The target is a STAS domain-containing protein from Oceanospirillales, and the sequence shown may be just one domain of it.
Target sequence: MNVSANPTETTATLVAINAQQARLSGRLDRLTGKALIQQGRSLIAKAGTQWQVDLADVSHSSSVGIALLVDWQRYSQNKNITLELLNVPSKMKDVIEFSGLTAFLKLN
The binder is a 67-residue minibinder, and this is where it begins: MEDDEEEEEIELIRIIEKSAKELFEKFEKSNSNGDDGISPEQIYKIIKKIVSDLREEAYEEMMEEEE

The predicted pose of the binder on its target:
Amino acid sequence: MNVSANPTETTATLVAINAQQARLSGRLDRLTGKALIQQGRSLIAKAGTQWQVDLADVSHSSSVGIALLVDWQRYSQNKNITLELLNVPSKMKDVIEFSGLTAFLKLN
Amino acid sequence: MEDDEEEEEIELIRIIEKSAKELFEKFEKSNSNGDDGISPEQIYKIIKKIVSDLREEAYEEMMEEEE
């Protein structure tokens, strides 16, 4: 009950659904970006051949979200693990396309 | 010691730059001199834009507190 985080400003979380799939939720900001990068790397390392991240519950996406995906893509490639993005919010898709990142980040 | 938020941001930026450099190297090798619409310079521009946006977001958050 005594949670130090502010419930109304949902802090971003990365939660494993199973060994190959996780959900990224909440507000992505520069203060949590490093921790999320490390959490994702840990899950990717355990995934085997592919890892999926579900983005449906991302409430606020910015350059931090793109930075996470770039690092996770690099890490996945280093381990020959396929990174897949699920339910990418339309605003985030627009940023990825404007940035020219579709060569690295497969949207679908 | 000084600013924990600044140190966290610097670490995030280093991670992003390293990741971009590694992606660029692997992308170049897999393309084998191919030109598929993304050049090494475009990759660096993307990463510099991400870094610049992260710094700008920190500045905007500080200005919102003053209002």
């Amino acid at each position: 009950m005594n949670v130090s985080a502010n419930p109304t400003e949902t802090t971003a979380t990365l939660v494993a659904i199973n060994a190959q799939q996780a959900r990224l939720s909440g507000r992505l900001d520069r203060l949590t970006g490093k921790a999320l990068i490390q959490q994702g790397r840990s899950l990717i390392a355990k995934a085997g051949t592919q890892w999926q991240v579900d983005l449906a519950d991302v409430s606020h996406s910015s350059s931090v979200g793109i930075a996470l995906l770039v690092d996770w893509q690099r890490y996945s490639q280093n381990k020959n693990i396929t990174l897949e993005l699920l339910n990418v919010p339309s605003k985030m898709k627009d940023v990825i396309e404007f940035s020219g990142l579709t060569a690295f980040l497969k949207l679908n | 010691m000084e600013d924990d938020e600044e140190e966290e941001e610097i670490e995030l930026i280093r991670i992003i730059e390293k990741s971009a450099k590694e992606l660029f190297e692997k992308f170049e090798k897999s393309n084998s001199n191919g030109d598929d619409g993304i050049s090494p310079e475009q990759i660096y521009k993307i990463i510099k834009k991400i870094v610049s946006d992260l710094r700008e977001e920190a500045y905007e958050e500080m200005m919102e507190e003053e209002e």
Nothing here was measured: the structures and the effects on binding all come from a model's predictions.

Trial 1 is a single swap near the start of the binder's first helix, E9L. E9L on the binder: predicted binding up vs. the starting design. So what does the leucine do? The contacts don't tell us. The model can't place the starting design on the target with any confidence, so there is no reliable "before" picture for Glu9. Afterwards, Leu9 still has no lasting contact with the target. What we can say is that a charged side chain has become a greasy one, and the prediction improves for reasons the contacts leave open. E9L goes into the template.

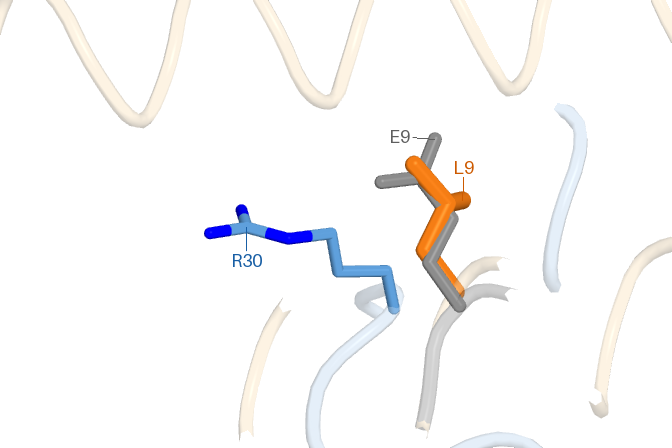
Close-up of E9L on the binder with the target's Arg30; the old side chain is gray, the new one orange and the target residue blue. Only one of the repeated predictions is pictured each time, with dashes for its possible hydrogen bonds; only those that persist from model to model count as bonds in the text.

Trial 2 moves to the binder's second helix, with E57D. Scored E57D. Verdict: a predicted gain. In the template, Glu57 hydrogen-bonds to the target's Ser63, including its backbone. Asp57 is one carbon shorter and keeps both bonds. The likely reading is that this spot wants a polar, acidic group beside the serine, and that the shorter acid still supplies it. Other contacts shift too. Binder Glu8 now pairs with the target's Lys34, Asp53 bonds to Ser63 through its own backbone, and Leu54 settles on Ala67. In exchange, Glu22 loses its salt bridge with Arg74, and Ile46 comes away from Ser99. E57D is carried forward.

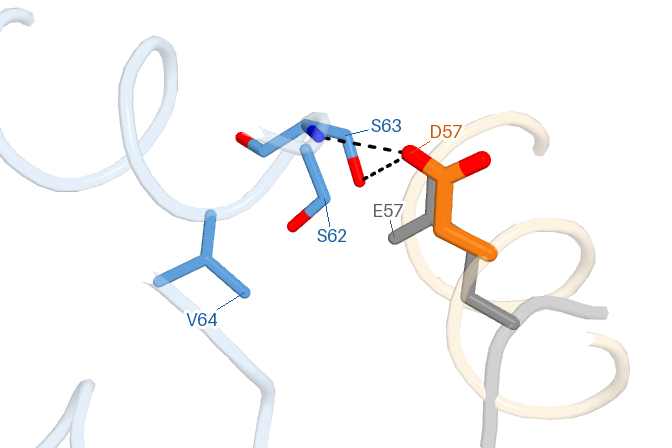
Close-up of E57D on the binder, with the target's Ser62, Ser63 and Val64.

Trial 3 makes three swaps at once: E22D/K26E/E64D. What this set does to predicted binding is weaken it, and by a large margin. In the template, Glu22 lies against the target's Arg74 and hydrogen-bonds to Asn78. Lys26, further along the same helix, also bonds to Asn78. Glu64, on the second helix, forms a salt bridge with Arg27. With all three changed, the model no longer gives a pose worth trusting, so no new contacts can be read. Two of the swaps keep their negative charge and only shorten the side chain, while K26E reverses a charge. It is tempting to blame the reversal, but nothing in this trial separates the three. The template stays as it was.

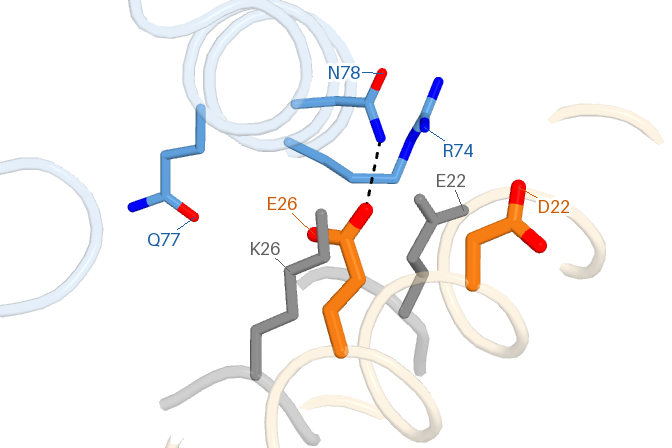
Close-up of E22D and K26E on the binder, with the target's Arg74, Gln77 and Asn78.

Trial 4 trims three acids near the end of the second helix to alanine: E61A/E64A/E66A. Carrying these swaps, the complex with the target appears less stable than the template, as modelled. Glu61 had been busy: it sat against the target's Asp29, bonded to the backbone of Arg30 and formed a salt bridge with Arg30. Ala61 just grazes Arg30. Glu64 had paired with Arg27, and Ala64 makes no lasting contact. Residue 66 has none before or after. The probable cost is the loss of negative charge facing two arginines, though the trial can't say how much belongs to each swap. There is some compensation, as binder Leu9 and Leu12 move onto Arg30 and Glu22 pairs with Arg74, but it isn't enough. The template is unchanged.

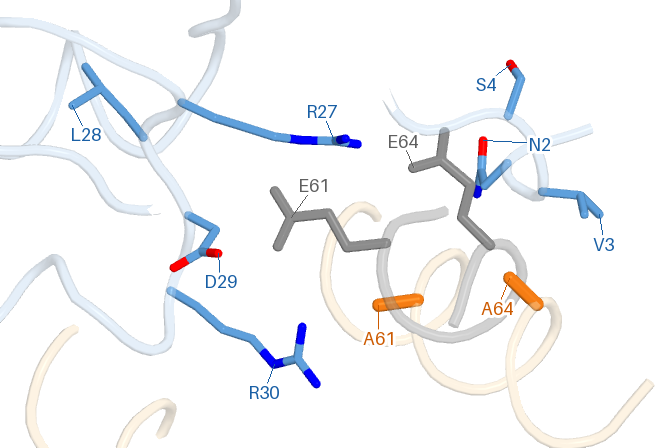
Close-up of E61A and E64A on the binder, with the target's Asn2, Val3, Ser4, Arg27, Leu28, Asp29 and Arg30.

Trial 5 returns to position 22 on the first helix, this time alone: E22N. Per the run, E22N appears to compromise predicted binding, and badly. Glu22 in the template rests on the target's Arg74 and hydrogen-bonds to Asn78. Asparagine is still polar, but it carries no charge, and with it the model can't settle on a believable pose. The simplest inference is that a negative charge matters here, next to an arginine. Since this is a lone swap, the predicted drop belongs to position 22. The template keeps Glu22.

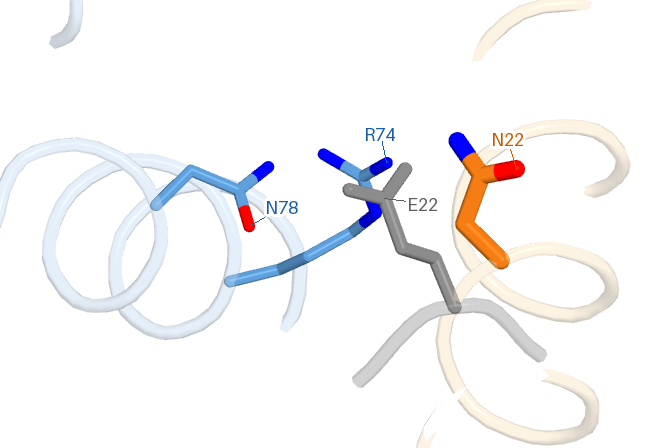
Close-up of E22N on the binder, with the target's Arg74 and Asn78.

Trial 6 is another set of three: D4E/A20L/I50V. D4E/A20L/I50V on the binder: predicted binding up vs. the template. Residue 4, near the start of the first helix, has no lasting contact either way. At position 20, mid-helix, Ala20 only brushes the target's Val70, while Leu20 lies against both Val70 and Phe104. At position 50, on the second helix, the change runs the other way: Ile50 rests on Leu101, and the smaller Val50 hardly reaches it. A larger greasy side chain at 20, meeting greasy target residues, is a plausible source of the gain, but the three swaps arrive together and none can claim it. Nearby, Glu22 regains its salt bridge with Arg74, while Glu8 loses its pairing with Lys34. All three swaps join the template.

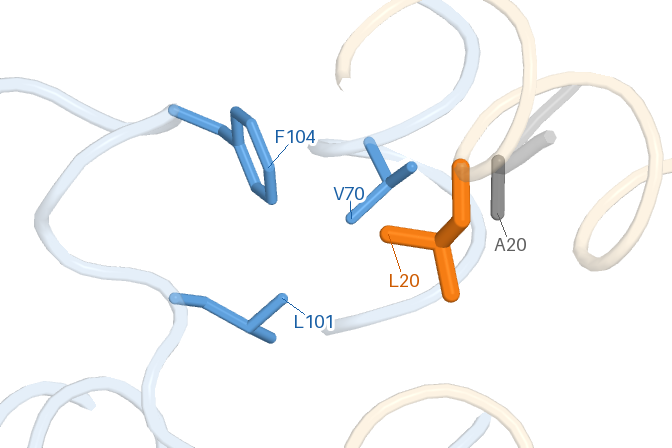
Close-up of A20L on the binder, with the target's Val70, Leu101 and Phe104.

Trial 7 is a small one, I16V, in the middle of the first helix. Scored I16V. Verdict: gain, as predicted. Ile16 sits against the target's Ala67 and Val70, and Val16 sits against the same two. Both side chains are greasy and so are their partners, so it makes sense that the contact survives. Why the smaller residue should score better, the contacts don't show. I16V is carried forward.

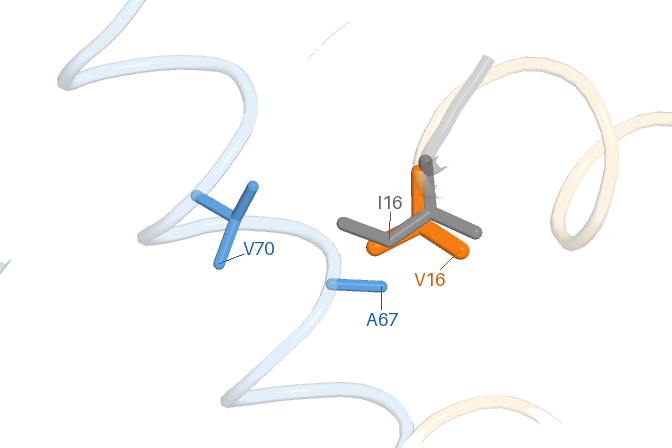
Close-up of I16V on the binder, with the target's Ala67 and Val70.

Trial 8 goes to the second helix with K49R. What K49R does to predicted binding is leave it about as it is. Lys49 lies along the target's Phe98 and Ser99, and Arg49 does the same. The positive charge is kept and so are the neighbours, which fits a level result. Leu12 on the first helix also picks up a contact with Val64, without visible benefit. The template doesn't take this swap.

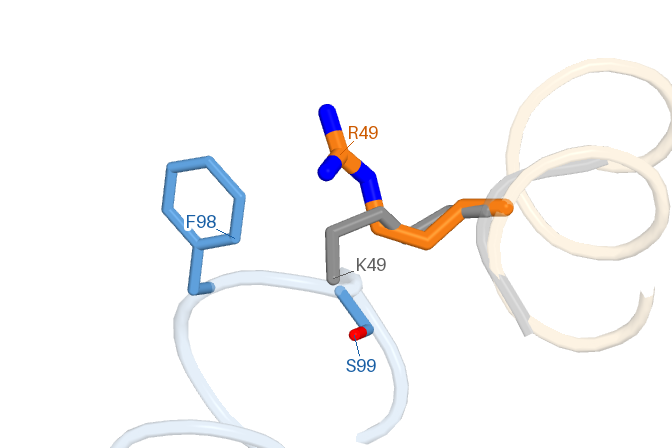
Close-up of K49R on the binder, with the target's Phe98 and Ser99.

Trial 9 puts a greasy residue in place of an acid on the first helix: E11I. Carrying E11I, the complex with the target appears far less stable than the template, by the model's estimate. Glu11 rests on the target's Lys34 and forms a salt bridge with it. Isoleucine has no charge to offer that lysine, and the predicted pose falls apart. Losing the charge pairing is the likely reason. Glu11 stays in the template.

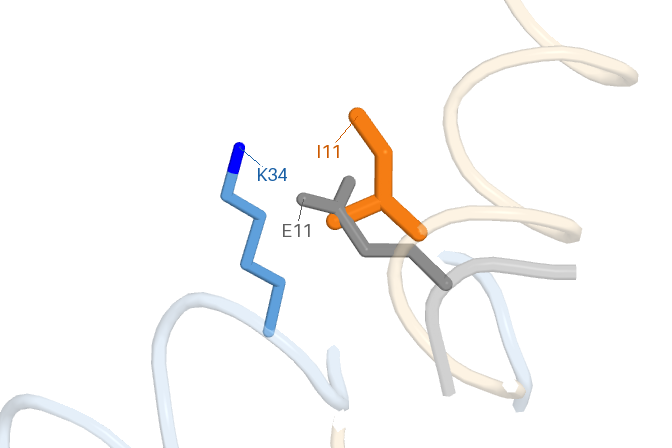
Close-up of E11I on the binder, with the target's Lys34.

Trial 10 revisits position 16 with a very different residue: V16R. Per the run, V16R appears to compromise predicted binding severely. Val16 is tucked against the target's Ala67 and Val70. Arginine is long and charged, and the model finds no dependable pose with it there. Presumably a charged side chain is a poor match for these two greasy neighbours. Set beside trial 7, the pattern is clear enough: isoleucine and valine both hold this contact, and arginine does not. Val16 remains.

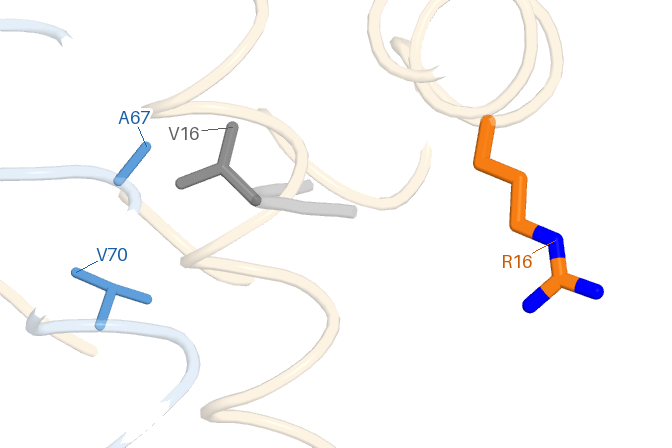
Close-up of V16R on the binder, with the variant laid onto the earlier design's pose, and the target's Ala67 and Val70.

Trial 11 is D53A, on the second helix. D53A on the binder: predicted binding flat vs. the template. The side chain of Asp53 has only slight contact with the target's Ser63 and Ser99. Ala53 bonds to Ser63 through its backbone, something that doesn't depend on having an acid there. Elsewhere, Lys49 gains a bond to the backbone of Phe98, while Val16 loses touch with Val70. With so little resting on the aspartate's side chain, a level result is no surprise. The template keeps Asp53.

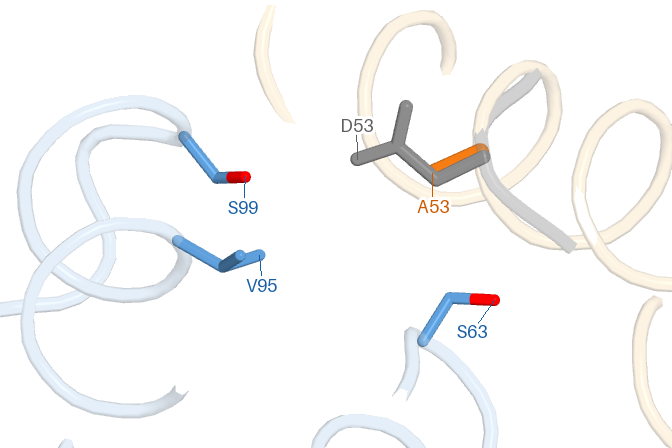
Close-up of D53A on the binder, with the target's Ser63, Val95 and Ser99.

Trial 12 reverses a charge near the start of the first helix: E5R. Scored E5R. Verdict: neutral, or close to it, in prediction. Glu5 forms a salt bridge with the target's Arg30 and rests on Leu31. Arg5 still rests on Leu31, but now holds a positive charge close to another positive charge on Arg30. On paper that should hurt, yet the prediction hardly moves. Perhaps the retained contact with Leu31 counts for more here than the charge. The template keeps Glu5.

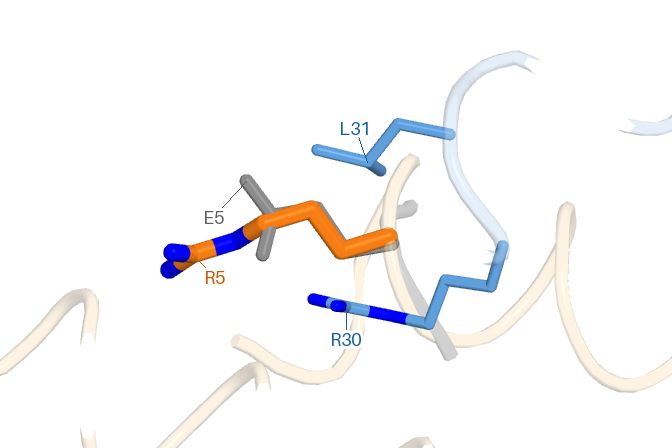
Close-up of E5R on the binder, with the target's Arg30 and Leu31.

Trial 13 brings three swaps: F27L/I38T/M62E. What they do to predicted binding, taken together, is leave it roughly unchanged. Phe27, late in the first helix, lies against the target's Ala103 and Phe104, and Leu27 keeps only Phe104. Ile38, in the loop between the helices, covers the same two residues, and Thr38 just skims them. Residue 62, on the second helix, has a faint contact with Arg30 both before and after. So greasy contact is lost at two positions without a clear penalty. Asp57 does settle more closely on Ser63, but whether that offsets anything is unknown. The template is unchanged.

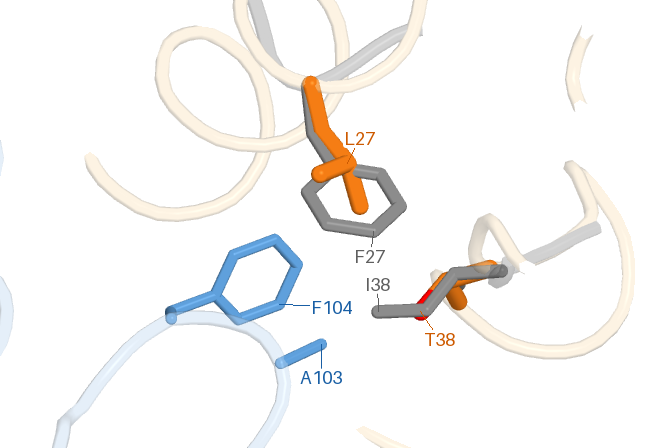
Close-up of F27L and I38T on the binder, with the target's Ala103 and Phe104.

Trial 14 shortens an acid on the first helix: E8D. Carrying E8D, the complex with the target appears about as stable as the template, again as predicted. Glu8 has a salt bridge with the target's Lys34. Asp8 gives that up and lies against Arg30 instead, while its neighbour Glu5 comes off Leu31. The negative charge is still there and still near a positive residue, which may be why little changes. Glu8 stays.

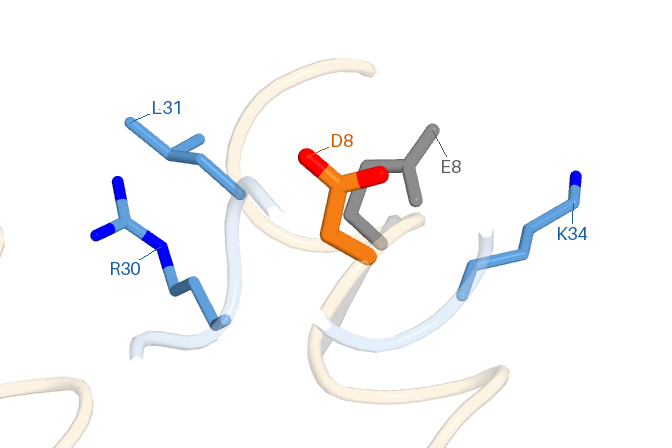
Close-up of E8D on the binder, with the target's Arg30, Leu31 and Lys34.

Trial 15 takes one member of the trial 3 set by itself: E64D. Per the run, E64D appears to be neutral for predicted binding. Glu64, on the second helix, has a salt bridge with the target's Arg27, while the shorter Asp64 makes only marginal contact. The charge remains but its reach is reduced, and the model seems not to mind. That makes E64D on its own an unlikely explanation for the collapse in trial 3, although the template has changed since then. Glu64 is kept.

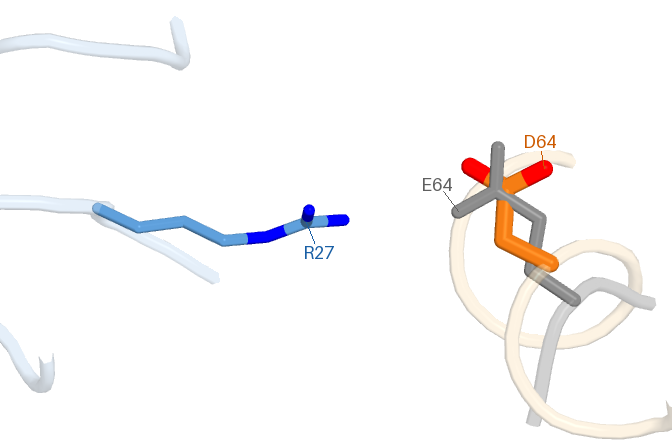
Close-up of E64D on the binder, with the target's Arg27.

Trial 16 reverses the charge at position 61, on the second helix: E61R. E61R on the binder: predicted binding down vs. the template. Glu61 has its salt bridge with the target's Arg30 and a bond to that residue's backbone, and it tolerates Asp29, another acid, close by. Arg61 has only light contact with both. The probable reason is that a positive side chain can't pair with Arg30. Glu64 also loses its salt bridge with Arg27, and Val16 lets go of Val70. The template holds on to Glu61.

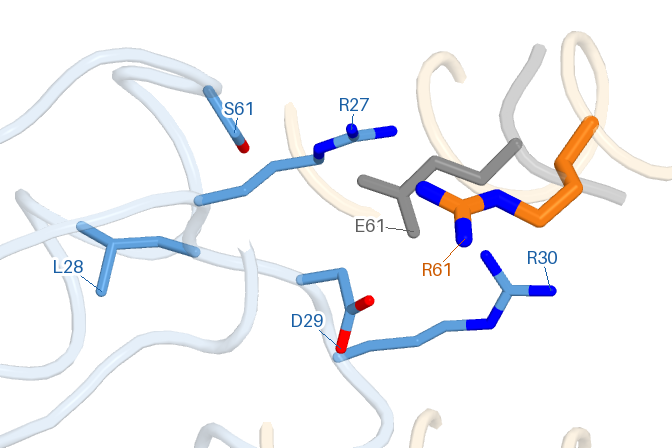
Close-up of E61R on the binder, with the target's Arg27, Leu28, Asp29, Arg30 and Ser61.

Trial 17 combines E5K/K49R/E67Q. Scored E5K/K49R/E67Q. Verdict: gain, in prediction. At position 5, the salt bridge with the target's Arg30 gives way to two like charges near each other, while the contact with Leu31 stays. Arg49 rests on Phe98 and Ser99, just as Lys49 does. Residue 67, at the tail of the chain, has no lasting contact before or after. Elsewhere, Glu8 moves onto Leu31. None of this clearly accounts for the gain. K49R alone came out level in trial 8, as did a different positive residue at position 5 in trial 12, and E67Q is never tried alone. The credit belongs to the set, and all three swaps enter the template.

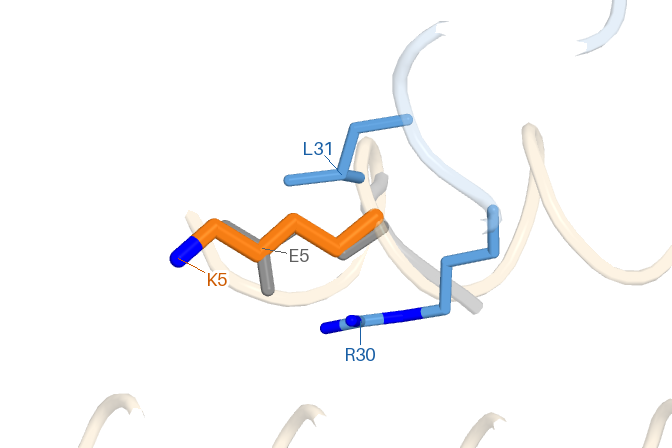
Close-up of E5K on the binder, with the target's Arg30 and Leu31.

That template is the best design of the run, predicted to bind far better than the starting design, and with an interface the model is now confident about.
Final binder sequence: MEDEKEEELIELIRIVEKSLKELFEKFEKSNSNGDDGISPEQIYKIIKRVVSDLREDAYEEMMEEEQ

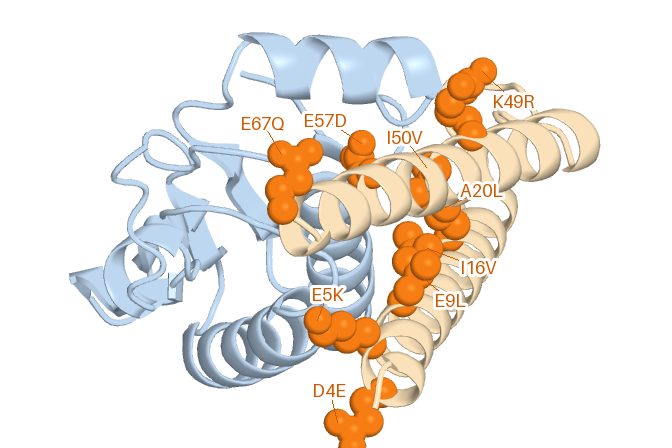
The whole final complex, with the target in pale blue, the binder in pale orange, and the side chains that differ from the start as orange spheres.

So what does this target want from a binder, going by the predictions?

First, a greasy stripe along the first helix. Leu12, Val16, Leu20, Leu23 and Phe27 of the binder cover a patch of the target that includes Val64, Ala67, Val70 and Phe104. Position 16 is the best tested: isoleucine and valine both work there, valine scores better, and arginine is predicted to be ruinous. Leucine at 20 looks sensible, but its gain came in company. Phe27 and Ile38 seem to have some slack, since trimming both, alongside a third swap, cost nothing clear.

Second, acids opposite the target's basic residues. Keep glutamate at 22, facing Arg74, at 11, facing Lys34, and at 61, facing Arg30. Single swaps that remove those charges are all predicted to hurt, most of all at 22 and 11. At 57, a short acid beside Ser63 is favored.

Third, don't assume every charge pair matters equally. Glutamate and aspartate come out level at 8 and at 64, and position 5 tolerates a positive residue even beside Arg30, perhaps because it still rests on Leu31. Position 49 accepts lysine or arginine, and 53 accepts aspartate or alanine.

What the predictions warn against is a charge pushed into the greasy stripe, or a neutral or positive side chain where Arg74, Lys34 or Arg30 expects an acid.